A nanobody against a phage gp6-like head-tail connector protein

The starting design is a nanobody set against the helices of a phage gp6-like head-tail connector protein from Thermoactinomycetaceae.

Target: MEELVNVVTLEEAKHHLRVEINEDDTYIESLIQVASQQAGTYTRRPWSYYGANVPLPIKQAILLIIGHLYENRESGTIPLQAEYLLQPYKLWLL

Starting design: QVQLVESGGGLVQAGGSLRLSCAASGSLFSARFVGWYRQAPGKQRELVAAIIGNSIIFYADSVKGRFTLSRDNAKNTVYLQMNSLKPEDTAVYYCNVVKKGSYWGQGTQVTVSS

Predicted structure:
Amino acid sequence: MEELVNVVTLEEAKHHLRVEINEDDTYIESLIQVASQQAGTYTRRPWSYYGANVPLPIKQAILLIIGHLYENRESGTIPLQAEYLLQPYKLWLL
Amino acid sequence: QVQLVESGGGLVQAGGSLRLSCAASGSLFSARFVGWYRQAPGKQRELVAAIIGNSIIFYADSVKGRFTLSRDNAKNTVYLQMNSLKPEDTAVYYCNVVKKGSYWGQGTQVTVSS
Repeated sequence: MEELVNVVTLEEAKHHLRVEINEDDTYIESLIQVASQQAGTYTRRPWSYYGANVPLPIKQAILLIIGHLYENRESGTIPLQAEYLLQPYKLWLL
Repeated sequence: QVQLVESGGGLVQAGGSLRLSCAASGSLFSARFVGWYRQAPGKQRELVAAIIGNSIIFYADSVKGRFTLSRDNAKNTVYLQMNSLKPEDTAVYYCNVVKKGSYWGQGTQVTVSS
């Protein structure tokens, strides 16, 4: 069972997005979940692998994905910068 | 101003299937987010499945492989096909659409008996 880990907080995401209002809180929380799943899928590692201390580059990649999703309706892939941050943590199963 | 009407909930035995529908009064094409949440008594609301923009589909890990989200743009309706239902899926399911604002349906009860 994979636990829902609070890798990025709502406040961190809002600060990154420069959003001060609370009307989008539920939406931003959903984007955190989506972005976290995308990052986890990319690295192919469960969040339990990192324990309580998710590496900062992974957190930054998730924030970049959240920003991408919040601003862009057409994306089918994560941003290149997020890929670069995630590559060192990727488990290659081929 | 978007009005959302959920339907398709009900009582079903474990292992069974239900299909939820969410009909919108306006176009879903421009929606940034169309999704299903669920809330069991005494628990926090959780995101189950969503379409973000035109192409990204999210499923919560607890439902992945069992639930399928789809959209019929001509009918402005989104569907959640729920297969292999478990008692843990028992909840009120809510449709949510985000465009300029955020719009919610009234919820539809899903009860899975063991």

Numbering runs sequentially along each chain, without an antibody scheme. The binder's CDR1 rests on target Tyr27, Ser30 and Arg73, its CDR2 covers target Gln33, Val34 and Gln37, and its CDR3 and framework reach target Tyr27 and Thr26. All structures and outcomes here are a model's predictions, plausible but untested. Edits are always to the binder.

1. Problem: What do R32F in CDR1 and G53F and I56L in CDR2 do? Solution: By the model, this mutant is far less likely to bind. Binder Arg32 lay against target Tyr27 and Arg73, with Gly53 grazing the latter, and now no reliable pose emerges. Two new rings may crowd this spot, though no edit is tested alone.

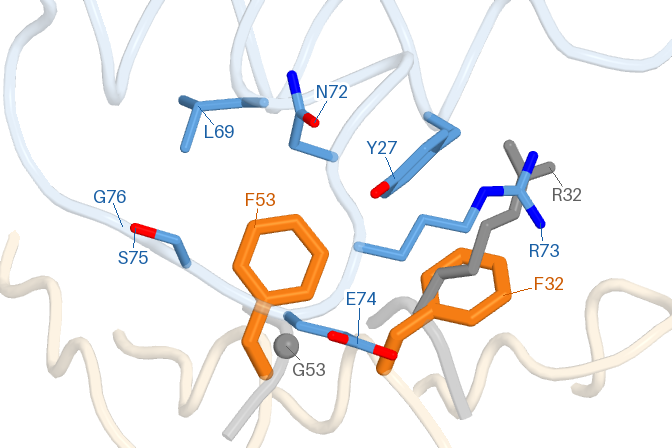
R32F and G53F near target Tyr27 and Arg73, with old side chains gray, new ones orange and target residues blue. Only one of the repeated predictions is pictured each time, with dashes for its possible hydrogen bonds; the text follows the consensus of the predictions, so the two can differ.

2. Problem: How does the starting design respond to I52L and I56L in CDR2? Solution: It becomes more likely to bind, by the model, and the mutant is the best design so far. Binder Leu52 keeps target Val34 and adds Leu69, while binder Leu56 still meets target Gly76. Fuller hydrophobic packing may explain the pair's gain.

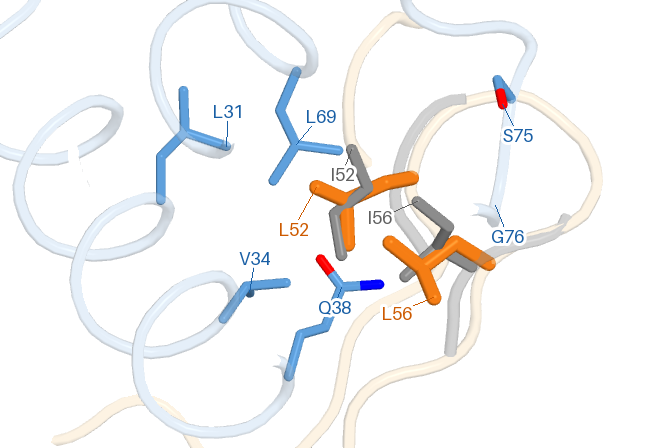
I52L and I56L near target Val34, Leu69 and Gly76.

3. Problem: What follows from F33Q in CDR1? Solution: The model finds binding about as likely, so the edit is set aside. Like the ring, glutamine lies against target Tyr27, and its amide hydrogen-bonds to target Ser30. Binder Arg32 gains a salt bridge to target Asp24, but framework contacts with target Thr26 disappear, so gains and losses may cancel.

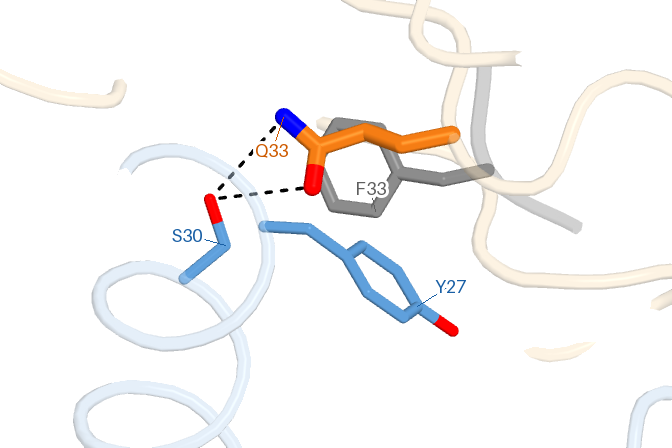
F33Q beside target Tyr27 and Ser30.

4. Problem: What if F33Q comes with L52I and Y59T in CDR2? Solution: This mutant is more likely to bind, by the model, and all three edits carry forward. Binder Gln33 again bonds to target Ser30, Ile52 holds target Val34 but releases Leu69, and binder Thr59 preserves a backbone hydrogen bond to target Gln37. Binder Ala31 gains one to target Arg73. The contacts do not single out a cause.

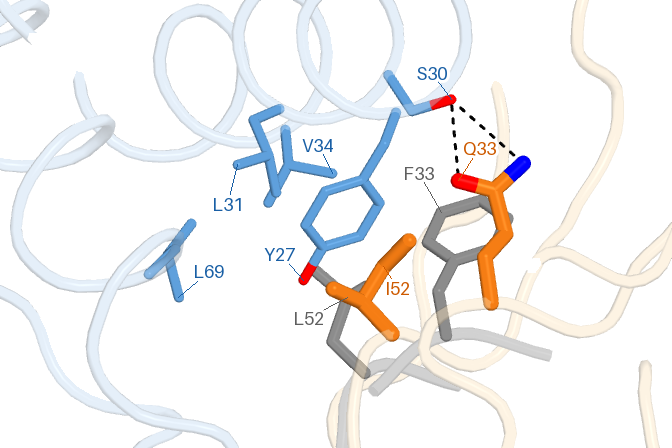
L52I and F33Q near target Tyr27, Ser30 and Val34.

5. Problem: How do S30R and A31V in CDR1 fare with F58L in CDR2? Solution: The model rates the mutant less likely to bind. Binder Arg30 brings positive charge against target Arg73, which serine only grazed, while binder Val31 keeps its backbone bond. Binder Leu58 trades target Gln37 for Ser30. Repulsion or altered packing could be responsible.

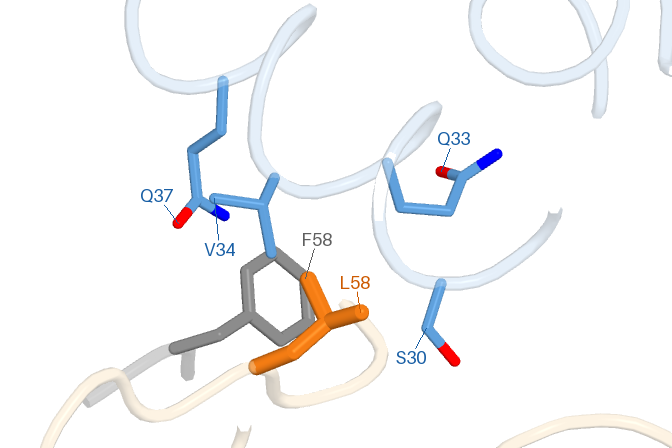
F58L beside target Ser30, Gln33, Val34 and Gln37.

6. Problem: What comes of L56I and F58M? Solution: Binding is far less likely, by the model. Binder Leu56 sat on target Leu69, and binder Phe58 spanned target Gln33, Val34 and Gln37; the mutant cannot be placed with confidence. The starting design tolerates Ile56, so suspicion falls on swapping a flat ring for flexible methionine.

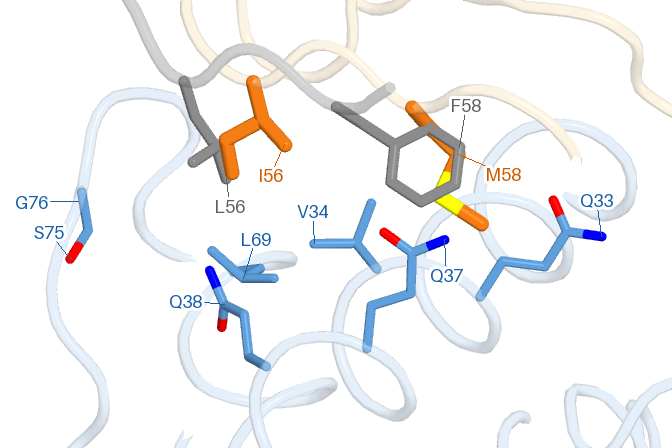
F58M and L56I near target Gln33, Val34, Gln37 and Leu69.

7. Problem: What happens with R32K and L56Y? Solution: The mutant is predicted to be less likely to bind. Lysine retains arginine's contacts with target Asp24 and Tyr27. Tyrosine leaves target Leu69 for Val34 and a hydrogen bond to Gln38. Binder Ala31 and Asn54 lose bonds to the target's Arg73–Glu74 loop, perhaps outweighing that addition.

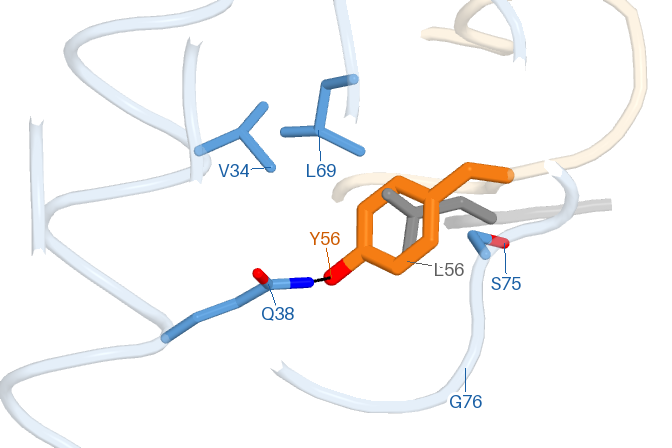
L56Y among target Val34, Gln38 and Leu69.

8. Problem: What does F58N do alone? Solution: It makes the design far less likely to bind, by the model, and leaves no dependable pose. A small polar amide presumably cannot replace the ring's broad cover over target Gln33, Val34 and Gln37.

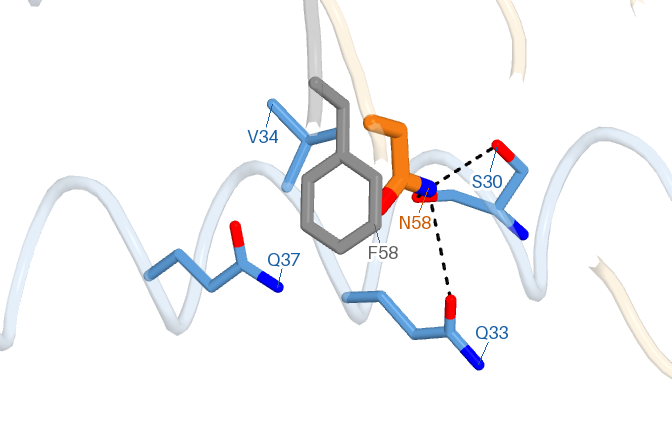
F58N beside target Gln33, Val34 and Gln37.

9. Problem: How do L56W and F58Y compare with the best design so far? Solution: By the model, they leave it less likely to bind. Tyrosine keeps phenylalanine's partners, and tryptophan spreads from target Leu69 onto Val34, Gln38 and Ser75 through Thr77. The contacts do not explain the decline: touching more residues need not mean fitting better.

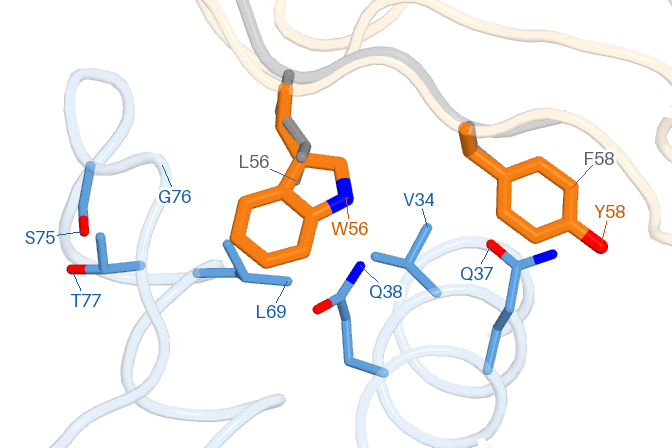
L56W and F58Y near target Val34, Gln37, Gln38 and Leu69.

10. Problem: What is the effect of N54R in CDR2? Solution: The mutant is more likely to bind, by the model, and becomes the best design so far. Asparagine hydrogen-bonded to target Arg73 and Glu74. Arginine keeps the backbone bond to the first, then lies along the second and forms a salt bridge with it. Its length and complementary charge probably account for the gain.

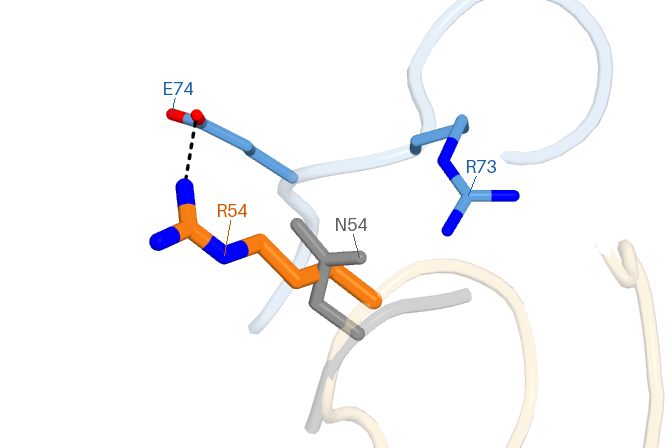
N54R beside target Arg73 and Glu74.

11. Problem: Where do R54S, L56P and T59H lead? Solution: They give a mutant the model finds far less likely to bind. Serine only brushes target Arg73 and Glu74, proline loses target Leu69, and histidine keeps the backbone bond to target Gln37. Losing both a salt bridge and a hydrophobic contact plausibly loosens CDR2.

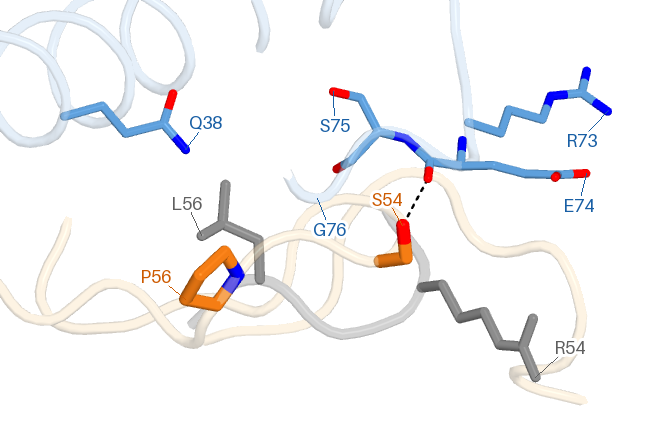
R54S and L56P near target Arg73, Glu74 and Gly76, with the old binder laid onto the new pose.

12. Problem: What does S102T in CDR3 change? Solution: Binding stays about as likely, by the model, and serine remains. Threonine's extra methyl turns a glancing touch on target Thr26 into packing, apparently too little to matter.

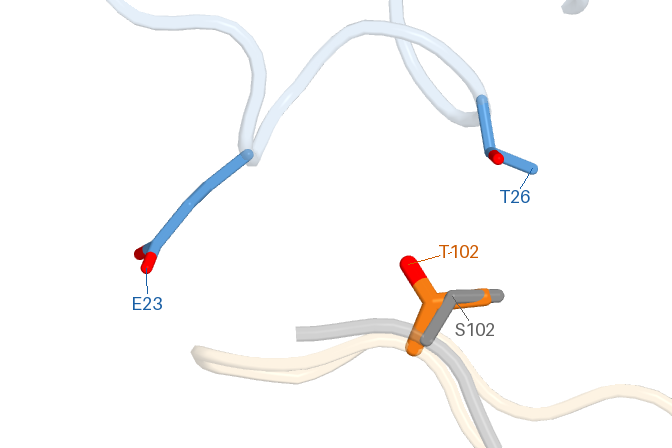
S102T near target Glu23 and Thr26.

13. Problem: How does F58L fare by itself? Solution: This mutant is far less likely to bind, by the model. Leucine again exchanges target Gln37 for Ser30. Binder Thr59 and Arg54 lose their backbone bonds to target Gln37 and Arg73, respectively. Hydrophobicity alone seems insufficient; phenylalanine's shape may help seat the whole loop.

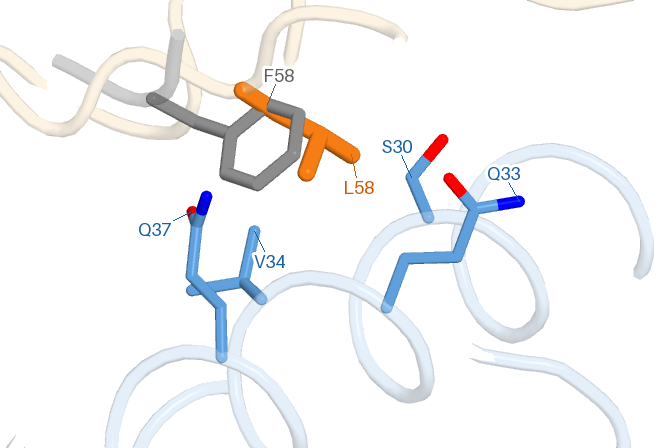
F58L against target Ser30, Gln33, Val34 and Gln37.

14. Problem: What about T59H with V98I in CDR3? Solution: The model finds this mutant more likely to bind, and both edits are kept. Histidine maintains the backbone bond to target Gln37, while isoleucine extends valine's packing on target Tyr27 to Thr26. The added carbon may fill space, although neither edit is isolated.

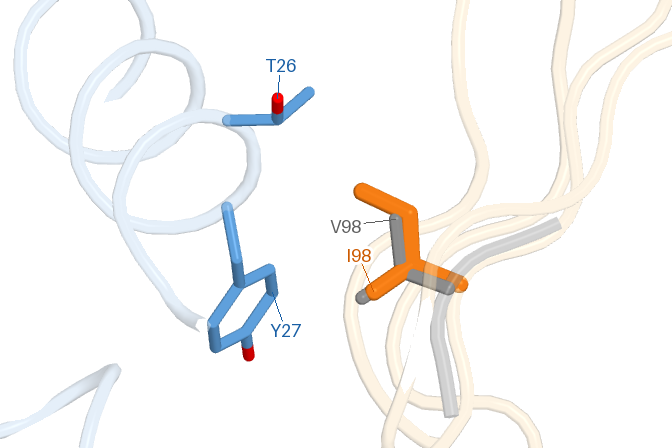
V98I beside target Thr26 and Tyr27.

15. Problem: What results from Q33N and R54W? Solution: By the model, binding becomes far less likely, with no trustworthy pose. Asparagine may be too short to reach target Tyr27 and Ser30 as glutamine did, and tryptophan cannot replace arginine's salt bridge to target Glu74. Either could contribute.

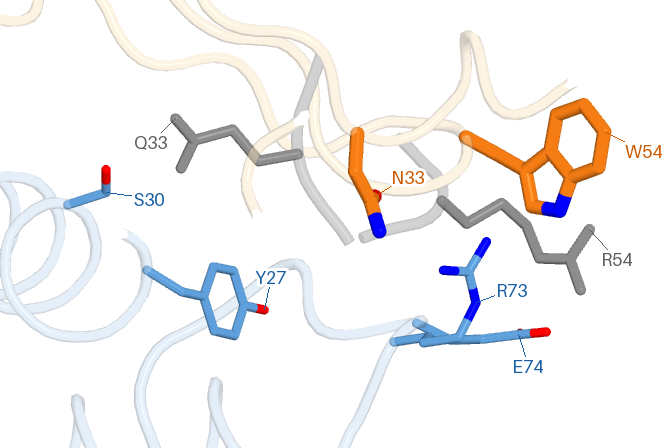
R54W and Q33N near target Tyr27, Ser30, Arg73 and Glu74, with the mutant laid onto the earlier design's pose.

16. Problem: What does I52T do? Solution: The design becomes far less likely to bind, by the model. Isoleucine pressed on target Val34, whereas smaller, polar threonine only skims it and its neighbours. The pose shifts, and binder residues 29 to 31 lose their backbone bonds to target Arg73. Hydrophobic bulk here probably steadies the interface.

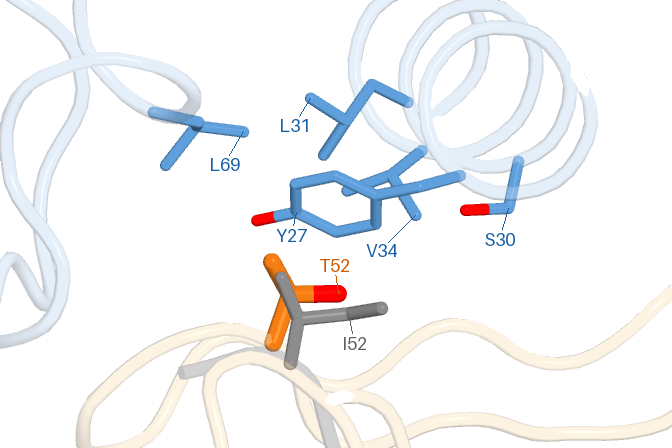
I52T among target Tyr27, Leu31, Val34 and Leu69.

The best design overall is mutant 14, carrying F33Q, N54R, I56L, Y59H and V98I. By the model, it has a confident interface and is far more likely to bind than the start.

Final design: QVQLVESGGGLVQAGGSLRLSCAASGSLFSARQVGWYRQAPGKQRELVAAIIGRSLIFHADSVKGRFTLSRDNAKNTVYLQMNSLKPEDTAVYYCNVIKKGSYWGQGTQVTVSS

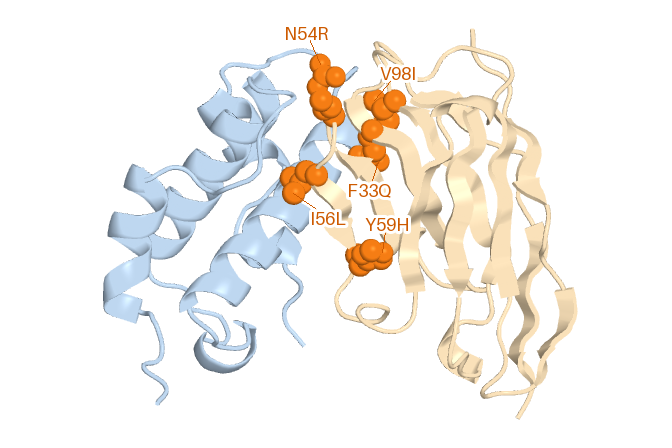
The final complex, with the target pale blue, the binder pale orange and side chains that differ from the start as orange spheres.

The predictions favor a hydrophobic centre: binder Phe58 across target Gln33, Val34 and Gln37, isoleucine or leucine at binder position 52 on target Val34, and binder Leu56 on target Leu69. Around it, they favor binder Arg54 paired with target Glu74 and binder Arg32 with target Asp24. Binder Gln33 and Ile98 suit target Tyr27, though neither shows a gain alone. Binder residues 29 to 31 hold target Arg73 through their backbone, and position 59 likewise holds target Gln37, accepting several side chains.

In the binder, the predictions argue most clearly against leucine or asparagine at 58 and threonine at 52. Less certainly, since these edits come in groups, they discourage large rings or proline at 56, losing the charge at 54, and adding positive charge at 30 beside target Arg73.